How does a small protein grip a site where much of what is on offer is backbone? On this DUF4288 domain-containing protein, an exposed strand edge lies beside a helix. Water already satisfies such an edge, so a binder must replace those hydrogen bonds while fitting its side chains to the surrounding surface.

Target: MNYYIALVLLETENLVSKVKTYDETTLSIKAFSVEQARELAIKYGKSCEANYKNGLGEDITIHFKQLIDVNQYLRDEYQDSVLELYSRHFEDLNSYSNFEKLYSK

Starting minibinder, 93 residues: GNKATLDFAEFDKKYPPDTPAGAYAHSMIKKIIPLRNMIAENGAEEDIVAALREKLSELFRLFPEAKAVFRQAGENTESPDVSRILLEVVDEN

Folding the sequences together gives this model.
């Protein structure tokens, strides 16, 4: 069994106002392979889907938007107080700023 | 379907989501939805049911008005397992 970090993007839409919001959820997954970890992450993301009415009676939906990334990490080999679970590389600050805008779509 | 459908029209009047209490209540509900949906899709597995019961009981302890939301959800779902669990926890609290 290996350990994985997965990032899942959920989209919430108010069907009356057409306003959309986004939540990036981080998961720790125990799986036999990265392929299994991807399947579990997608299944979890879909399990978060829902429909509701807010206080104004407006219909709201929460949908699984996409799987962002899955990476393996080591859990039990070190007795450190800090464990790196996920890392993303950007060549410069503008690339980082532009990356954040990608989640608005 | 197998996905949660919840009606917050009355709950949100008392606990608007842009207030600290409303935001907190909705954050608790967000953690409940996957457990409910897993039971609807996969059946009433013991550890998932126990987790759902625990989270619903804590929600109802802090926000008793949420019972109306989950009573309606339990009455309107097509999943017999979800209906039974939701209505049992509402009635127990």

All structures here are computer models, and the effects on binding are predicted from them rather than measured.

At the start, binder residues A4, L6 and F8 pair with the backbone of target N51 and K53, while the binder's second helix lies against target Y44, S47 and C48. Each variant is built from and compared with the incumbent, the best design so far.

What does K3T+L6F do to the binder's first strand and the loop before it? The pair is predicted to be harmless, but does not displace the incumbent. T3 keeps lysine's contact with target E49 and adds A50, while F6 retains the backbone bonds to target N51 and K53.

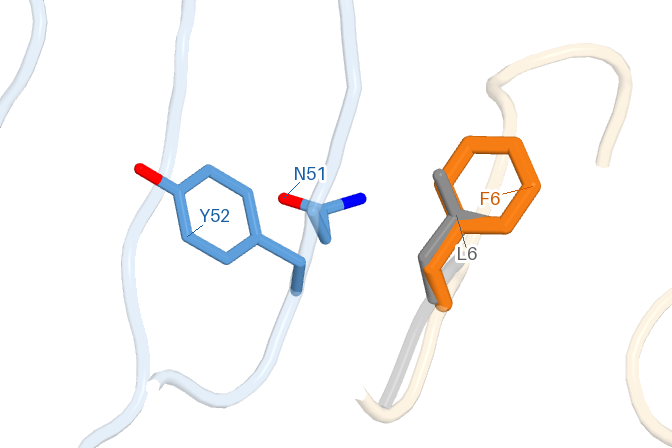
L6F beside target N51 and Y52, with the old side chain gray, the new one orange and target residues blue. The close-ups each come from a single predicted structure, whose polar contacts are dashed; the text counts only contacts that most of the models share.

How does D12Q fare in the binder's first helix? It is predicted to impair binding. Aspartate rests against target G55 and hydrogen-bonds to its backbone. The variant cannot be placed reliably, but longer, neutral glutamine may be a poor fit for that close contact.

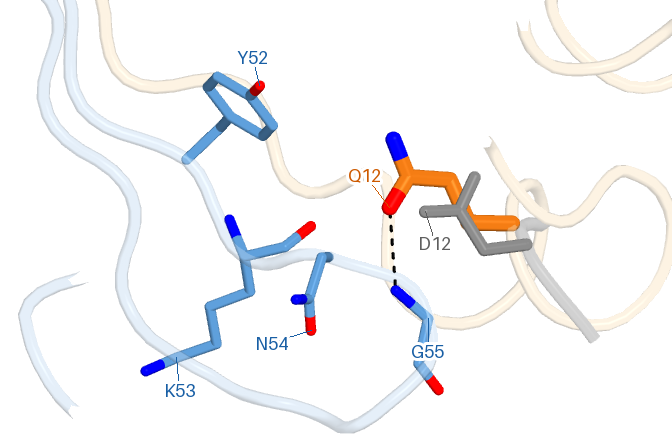
D12Q near target K53, N54 and G55.

What about I33K, in the second helix? This is a predicted loss. Isoleucine covers target C48 and A50, a small nonpolar patch. Burying a charge there would probably be costly, though the lysine's position is uncertain.

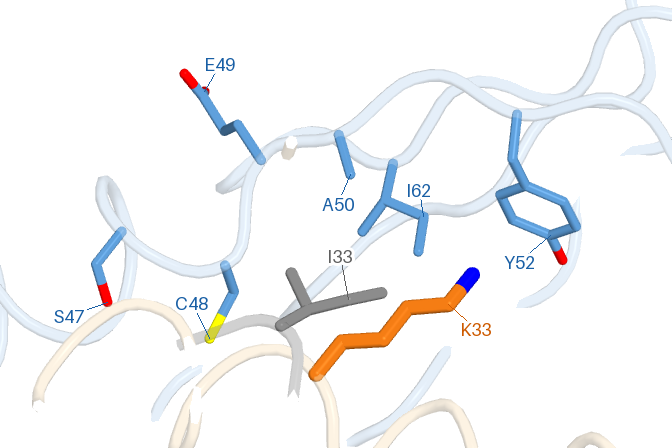
I33K facing target C48, A50 and their neighbors.

What happens with F8L+P34R? The combination is predicted to be harmful. F8, in a binder loop, lies against target Y52, and P34, in the second helix, nestles among target Y44, S47 and C48. With no dependable model of the complex, this variant alone cannot assign blame.

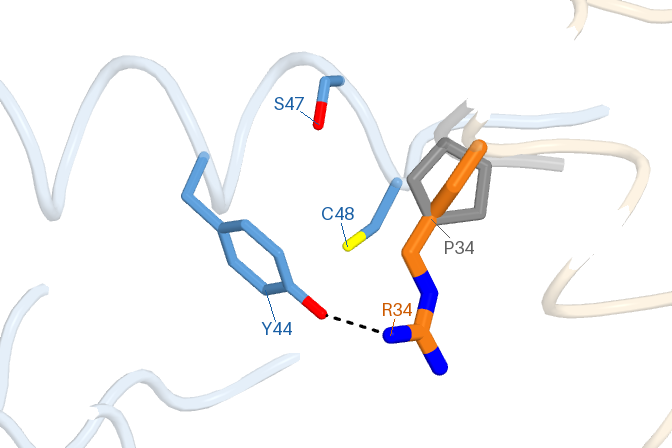
P34R beside target Y44, S47 and C48.

How does the binder's strand respond to L6S? The substitution is predicted to impair binding, and the binder's placement becomes unclear. Serine could in principle make leucine's backbone bonds to target N51 and K53, so the side chain may matter for steadying or shielding them.

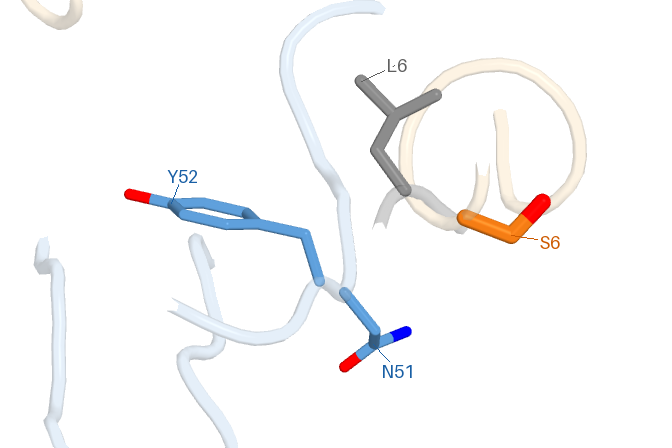
L6S near target N51 and Y52.

And L6A, which is small but nonpolar? It too brings a predicted loss, with no settled arrangement against the target strand. That suggests missing bulk, more than serine's polarity, is the shared problem.

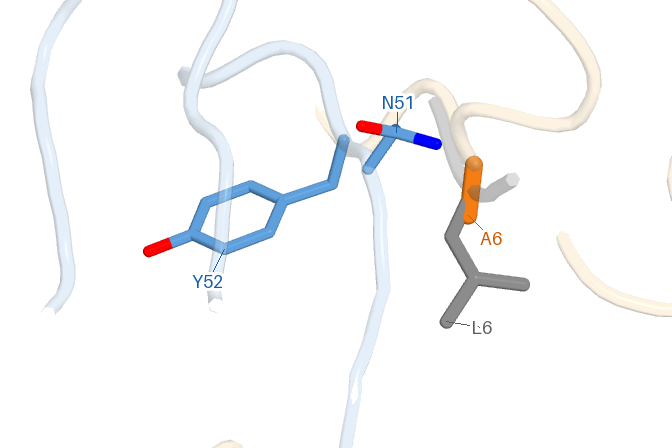
L6A laid onto the earlier design's pose, by target N51 and Y52.

What comes of F8I+I33T? The pair is predicted to be harmful. It alters the side chains that meet target Y52, C48 and A50, and the new contacts are unresolved. Threonine may cover the nonpolar patch poorly, but its effect cannot be separated from that of F8I.

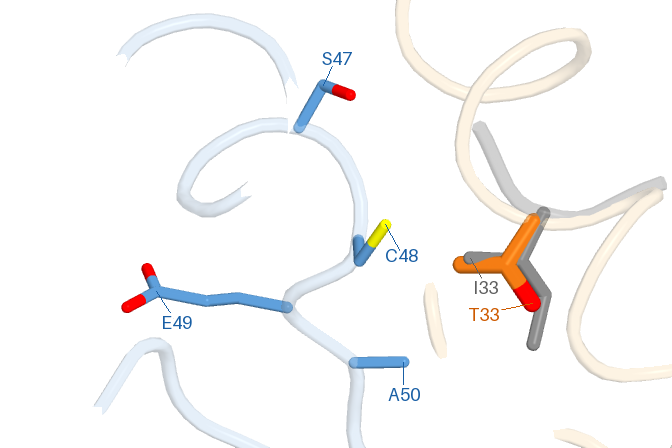
I33T beside target S47, C48, E49 and A50.

Does A4Y, just before the binder's strand, make a difference? Yes, a predicted loss. Alanine bonds to target N51 through its backbone. A large ring might disturb that pairing, although the model is too uncertain to show it.

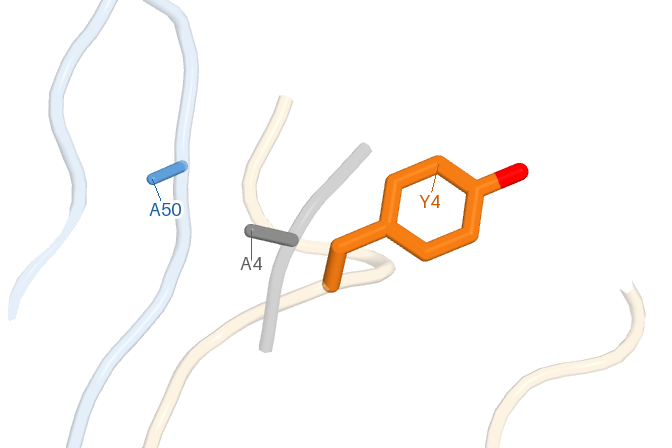
A4Y laid onto the earlier design's pose, near target A50.

What does F8L do on its own? It gives a large predicted gain and becomes the incumbent. Leucine keeps both the packing against target Y52 and the backbone bond to K53. Binder A9 gains its own backbone bond to K53, while binder D12 loses its packing against target G55. The smaller side chain may let the backbones settle together better. In hindsight, P34R is the likely culprit in the earlier pair.

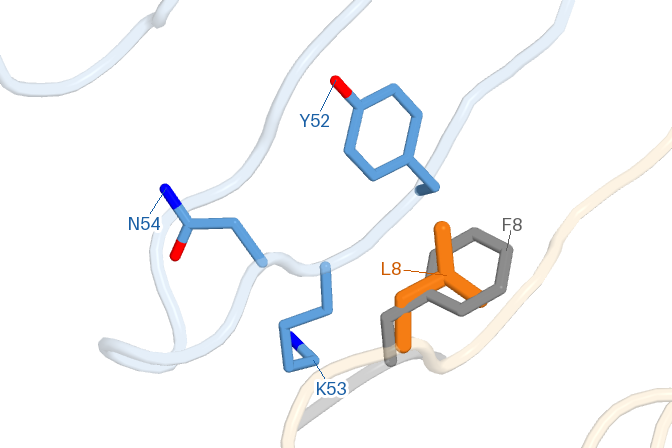
F8L against target Y52, K53 and N54.

What of A9T, next door in the first helix? It is predicted to improve binding and is carried forward. Threonine preserves the bond to target K53, adds one to the backbone of N54 and touches G55. Its hydroxyl and methyl groups seem well matched to this end of the target strand.

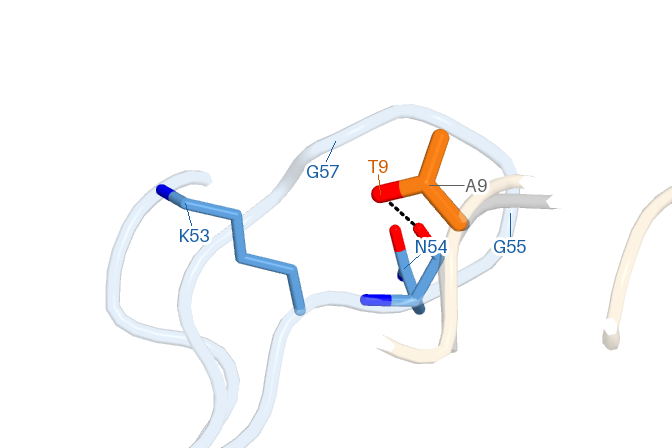
A9T among target K53, N54, G55 and G57.

How does K3P affect the binder's opening loop? The result is a predicted loss. Proline touches target E49 just as lysine does, so the contacts leave this unexplained. Removing a positive charge near glutamate or stiffening the loop could contribute.

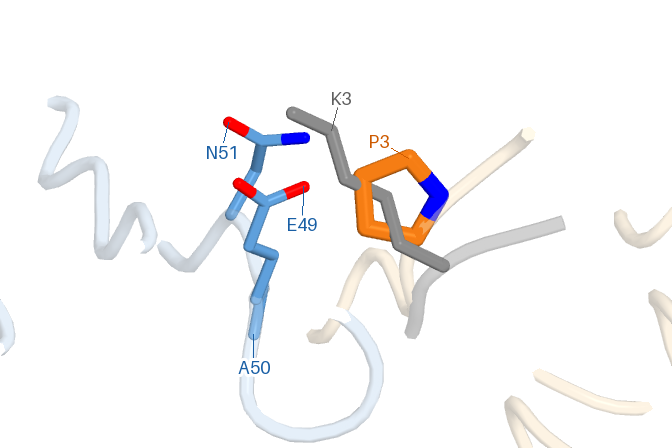
K3P near target E49, A50 and N51.

What does N42Y change in the second helix? It is predicted to be harmless, and the incumbent stays. Tyrosine leans on target K43, which asparagine only grazes. That may be offset by lost contacts between binder D12 and target N54, and binder M38 and target Y44.

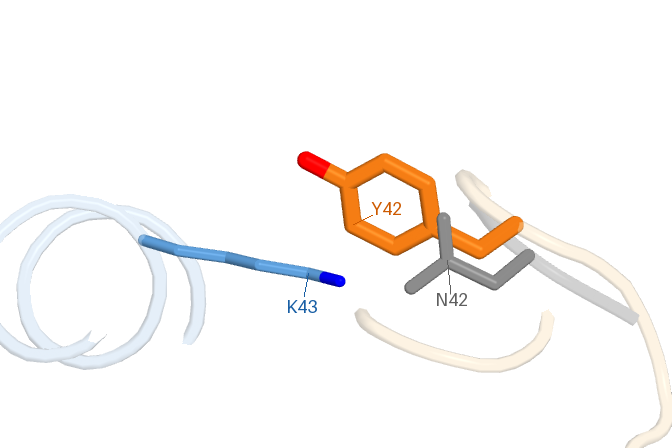
N42Y beside target K43.

Where does P34L lead? To a large predicted loss, with no trustworthy placement of the binder. Compact proline fits against target Y44, S47 and C48, and leucine plausibly holds the two helices too far apart.

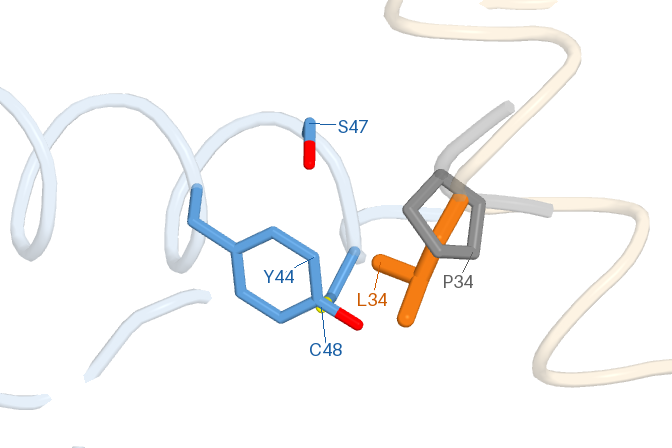
P34L laid onto the earlier design's pose, by target Y44, S47 and C48.

How does an aromatic ring, P34F, compare with the incumbent's proline? It is predicted to impair binding severely. Phenylalanine reaches target Y44 and S47 but misses C48. Binder K30, I33 and M38 also lose contacts with target D23, C48 and Y44, respectively, as though the ring pries the helix away.

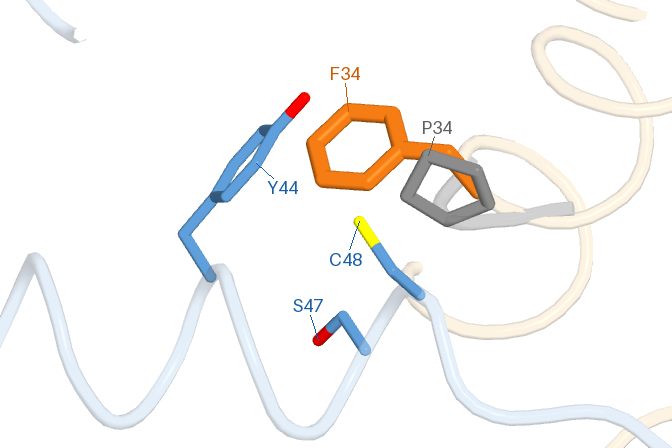
P34F against target Y44, S47 and C48.

What follows from K3Y+L6W? Another large predicted loss. Y3 still meets target E49 and W6 keeps the backbone bonds to target N51 and K53, so the contacts offer no explanation, and neither substitution can be singled out.

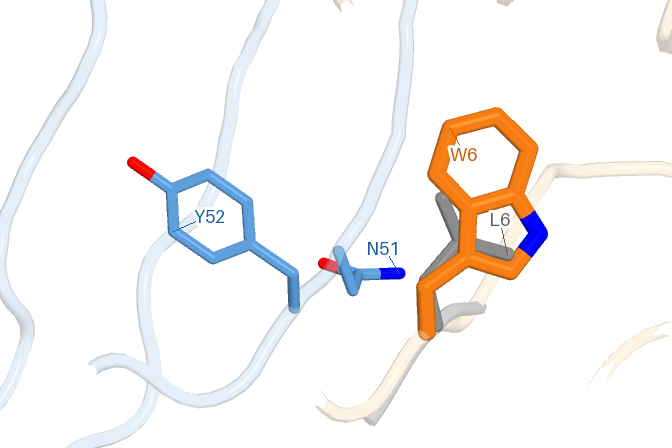
L6W near target N51 and Y52.

How is A4I received? It is predicted to be neutral and is not kept. Isoleucine retains the bond to target N51 and adds packing against A50, but binder T9 loses its backbone bond to target K53, and binder D12 its contact with target N54. The position apparently accommodates isoleucine more easily than tyrosine.

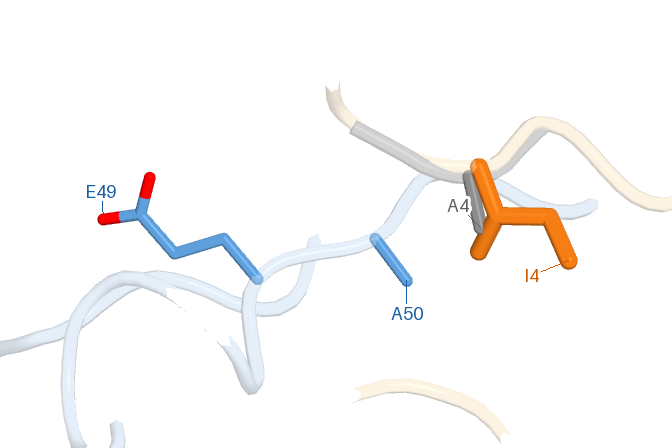
A4I beside target E49 and A50.

What is the effect of K30T in the second helix? It is predicted to be harmful. Lysine forms a salt bridge with target D23, whereas short, neutral threonine makes no lasting target contact, suggesting that reach or charge matters. Binder D12 also slips from target N54.

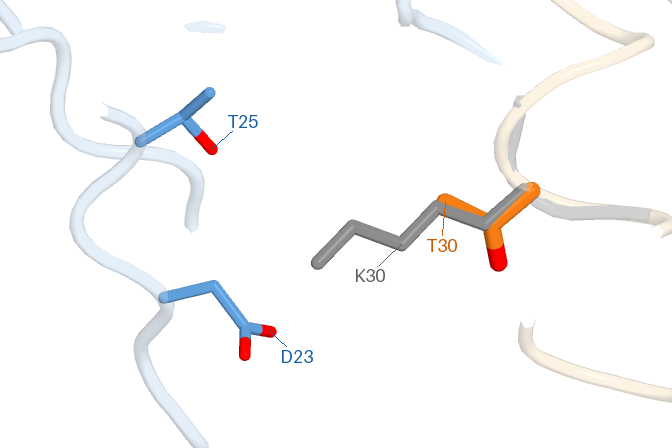
K30T near target D23 and T25.

Does T5H, in the binder's strand, shift the balance? Predicted binding hardly changes, so the incumbent stands. Histidine rests on target N51, which threonine only brushes, but the lost contact between binder D12 and target N54 may cancel any benefit.

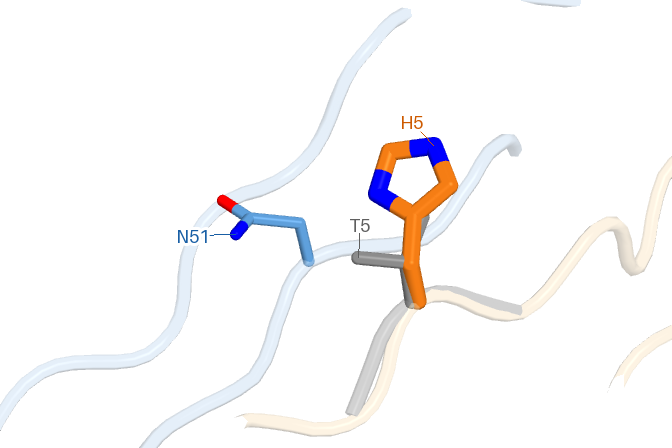
T5H beside target N51.

What does H26L+N42D do in the second helix? The pair is predicted to improve binding and becomes the incumbent. D42 turns a glancing contact with target K43 into a salt bridge, and L26 just reaches target Y52, where histidine has no stable contact. Binder K30 trades its salt bridge with target D23 for packing against I62, and binder T9 loses its backbone bond to target K53. The new charge pair is a plausible cause, but neither substitution is tested alone.

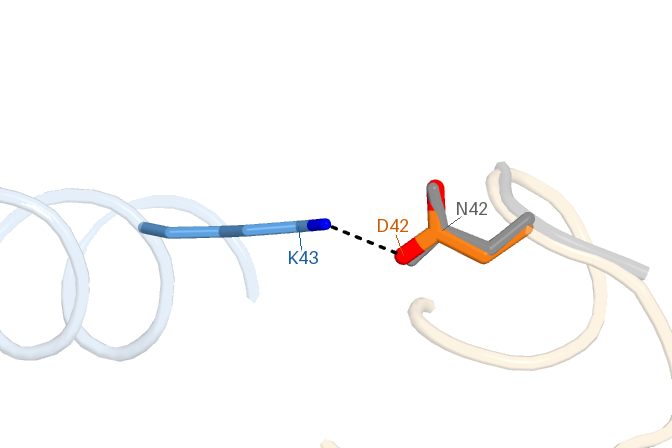
N42D beside target K43.

The best design overall carries F8L+A9T+H26L+N42D, a large predicted gain over the start, and its interface is modelled with confidence.

Final sequence: GNKATLDLTEFDKKYPPDTPAGAYALSMIKKIIPLRNMIAEDGAEEDIVAALREKLSELFRLFPEAKAVFRQAGENTESPDVSRILLEVVDEN

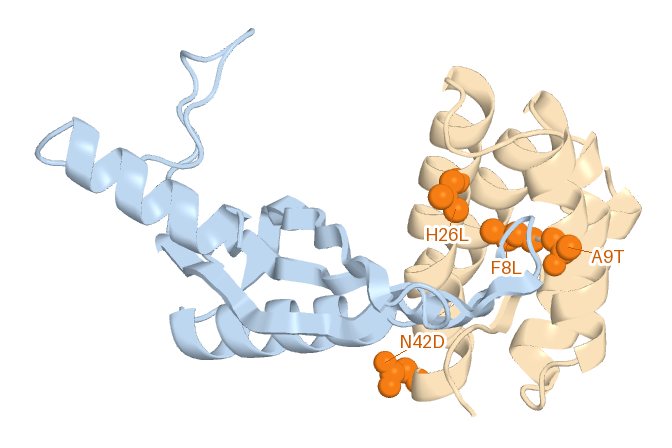
The final complex, with the target pale blue, the binder pale orange and side chains that differ from the start as orange spheres.

What, then, does this target want? Along its strand, the predictions favor backbone pairing from binder positions 4, 6 and 8 to target N51 and K53. Leucine suits position 6 and does much better than phenylalanine at 8, against target Y52. Short polar side chains, threonine at 9 and aspartate at 12, extend the hydrogen bonding to the backbone of target N54 and G55.

From the binder's second helix, they favor compact proline at 34 and nonpolar isoleucine at 33, alongside N37 and M38, which contact the target helix but are never varied. Long lysine is preferred to threonine at 30, and aspartate at 42, facing target K43, is favored in company with leucine at 26.

The predictions argue most strongly against bulk at binder position 34. They also disfavor very small residues at 6, lysine at 33, glutamine at 12, tyrosine at 4 and proline at 3. Extra packing at 4, 5 or 42 earns no clear predicted gain when contacts elsewhere are given up in exchange.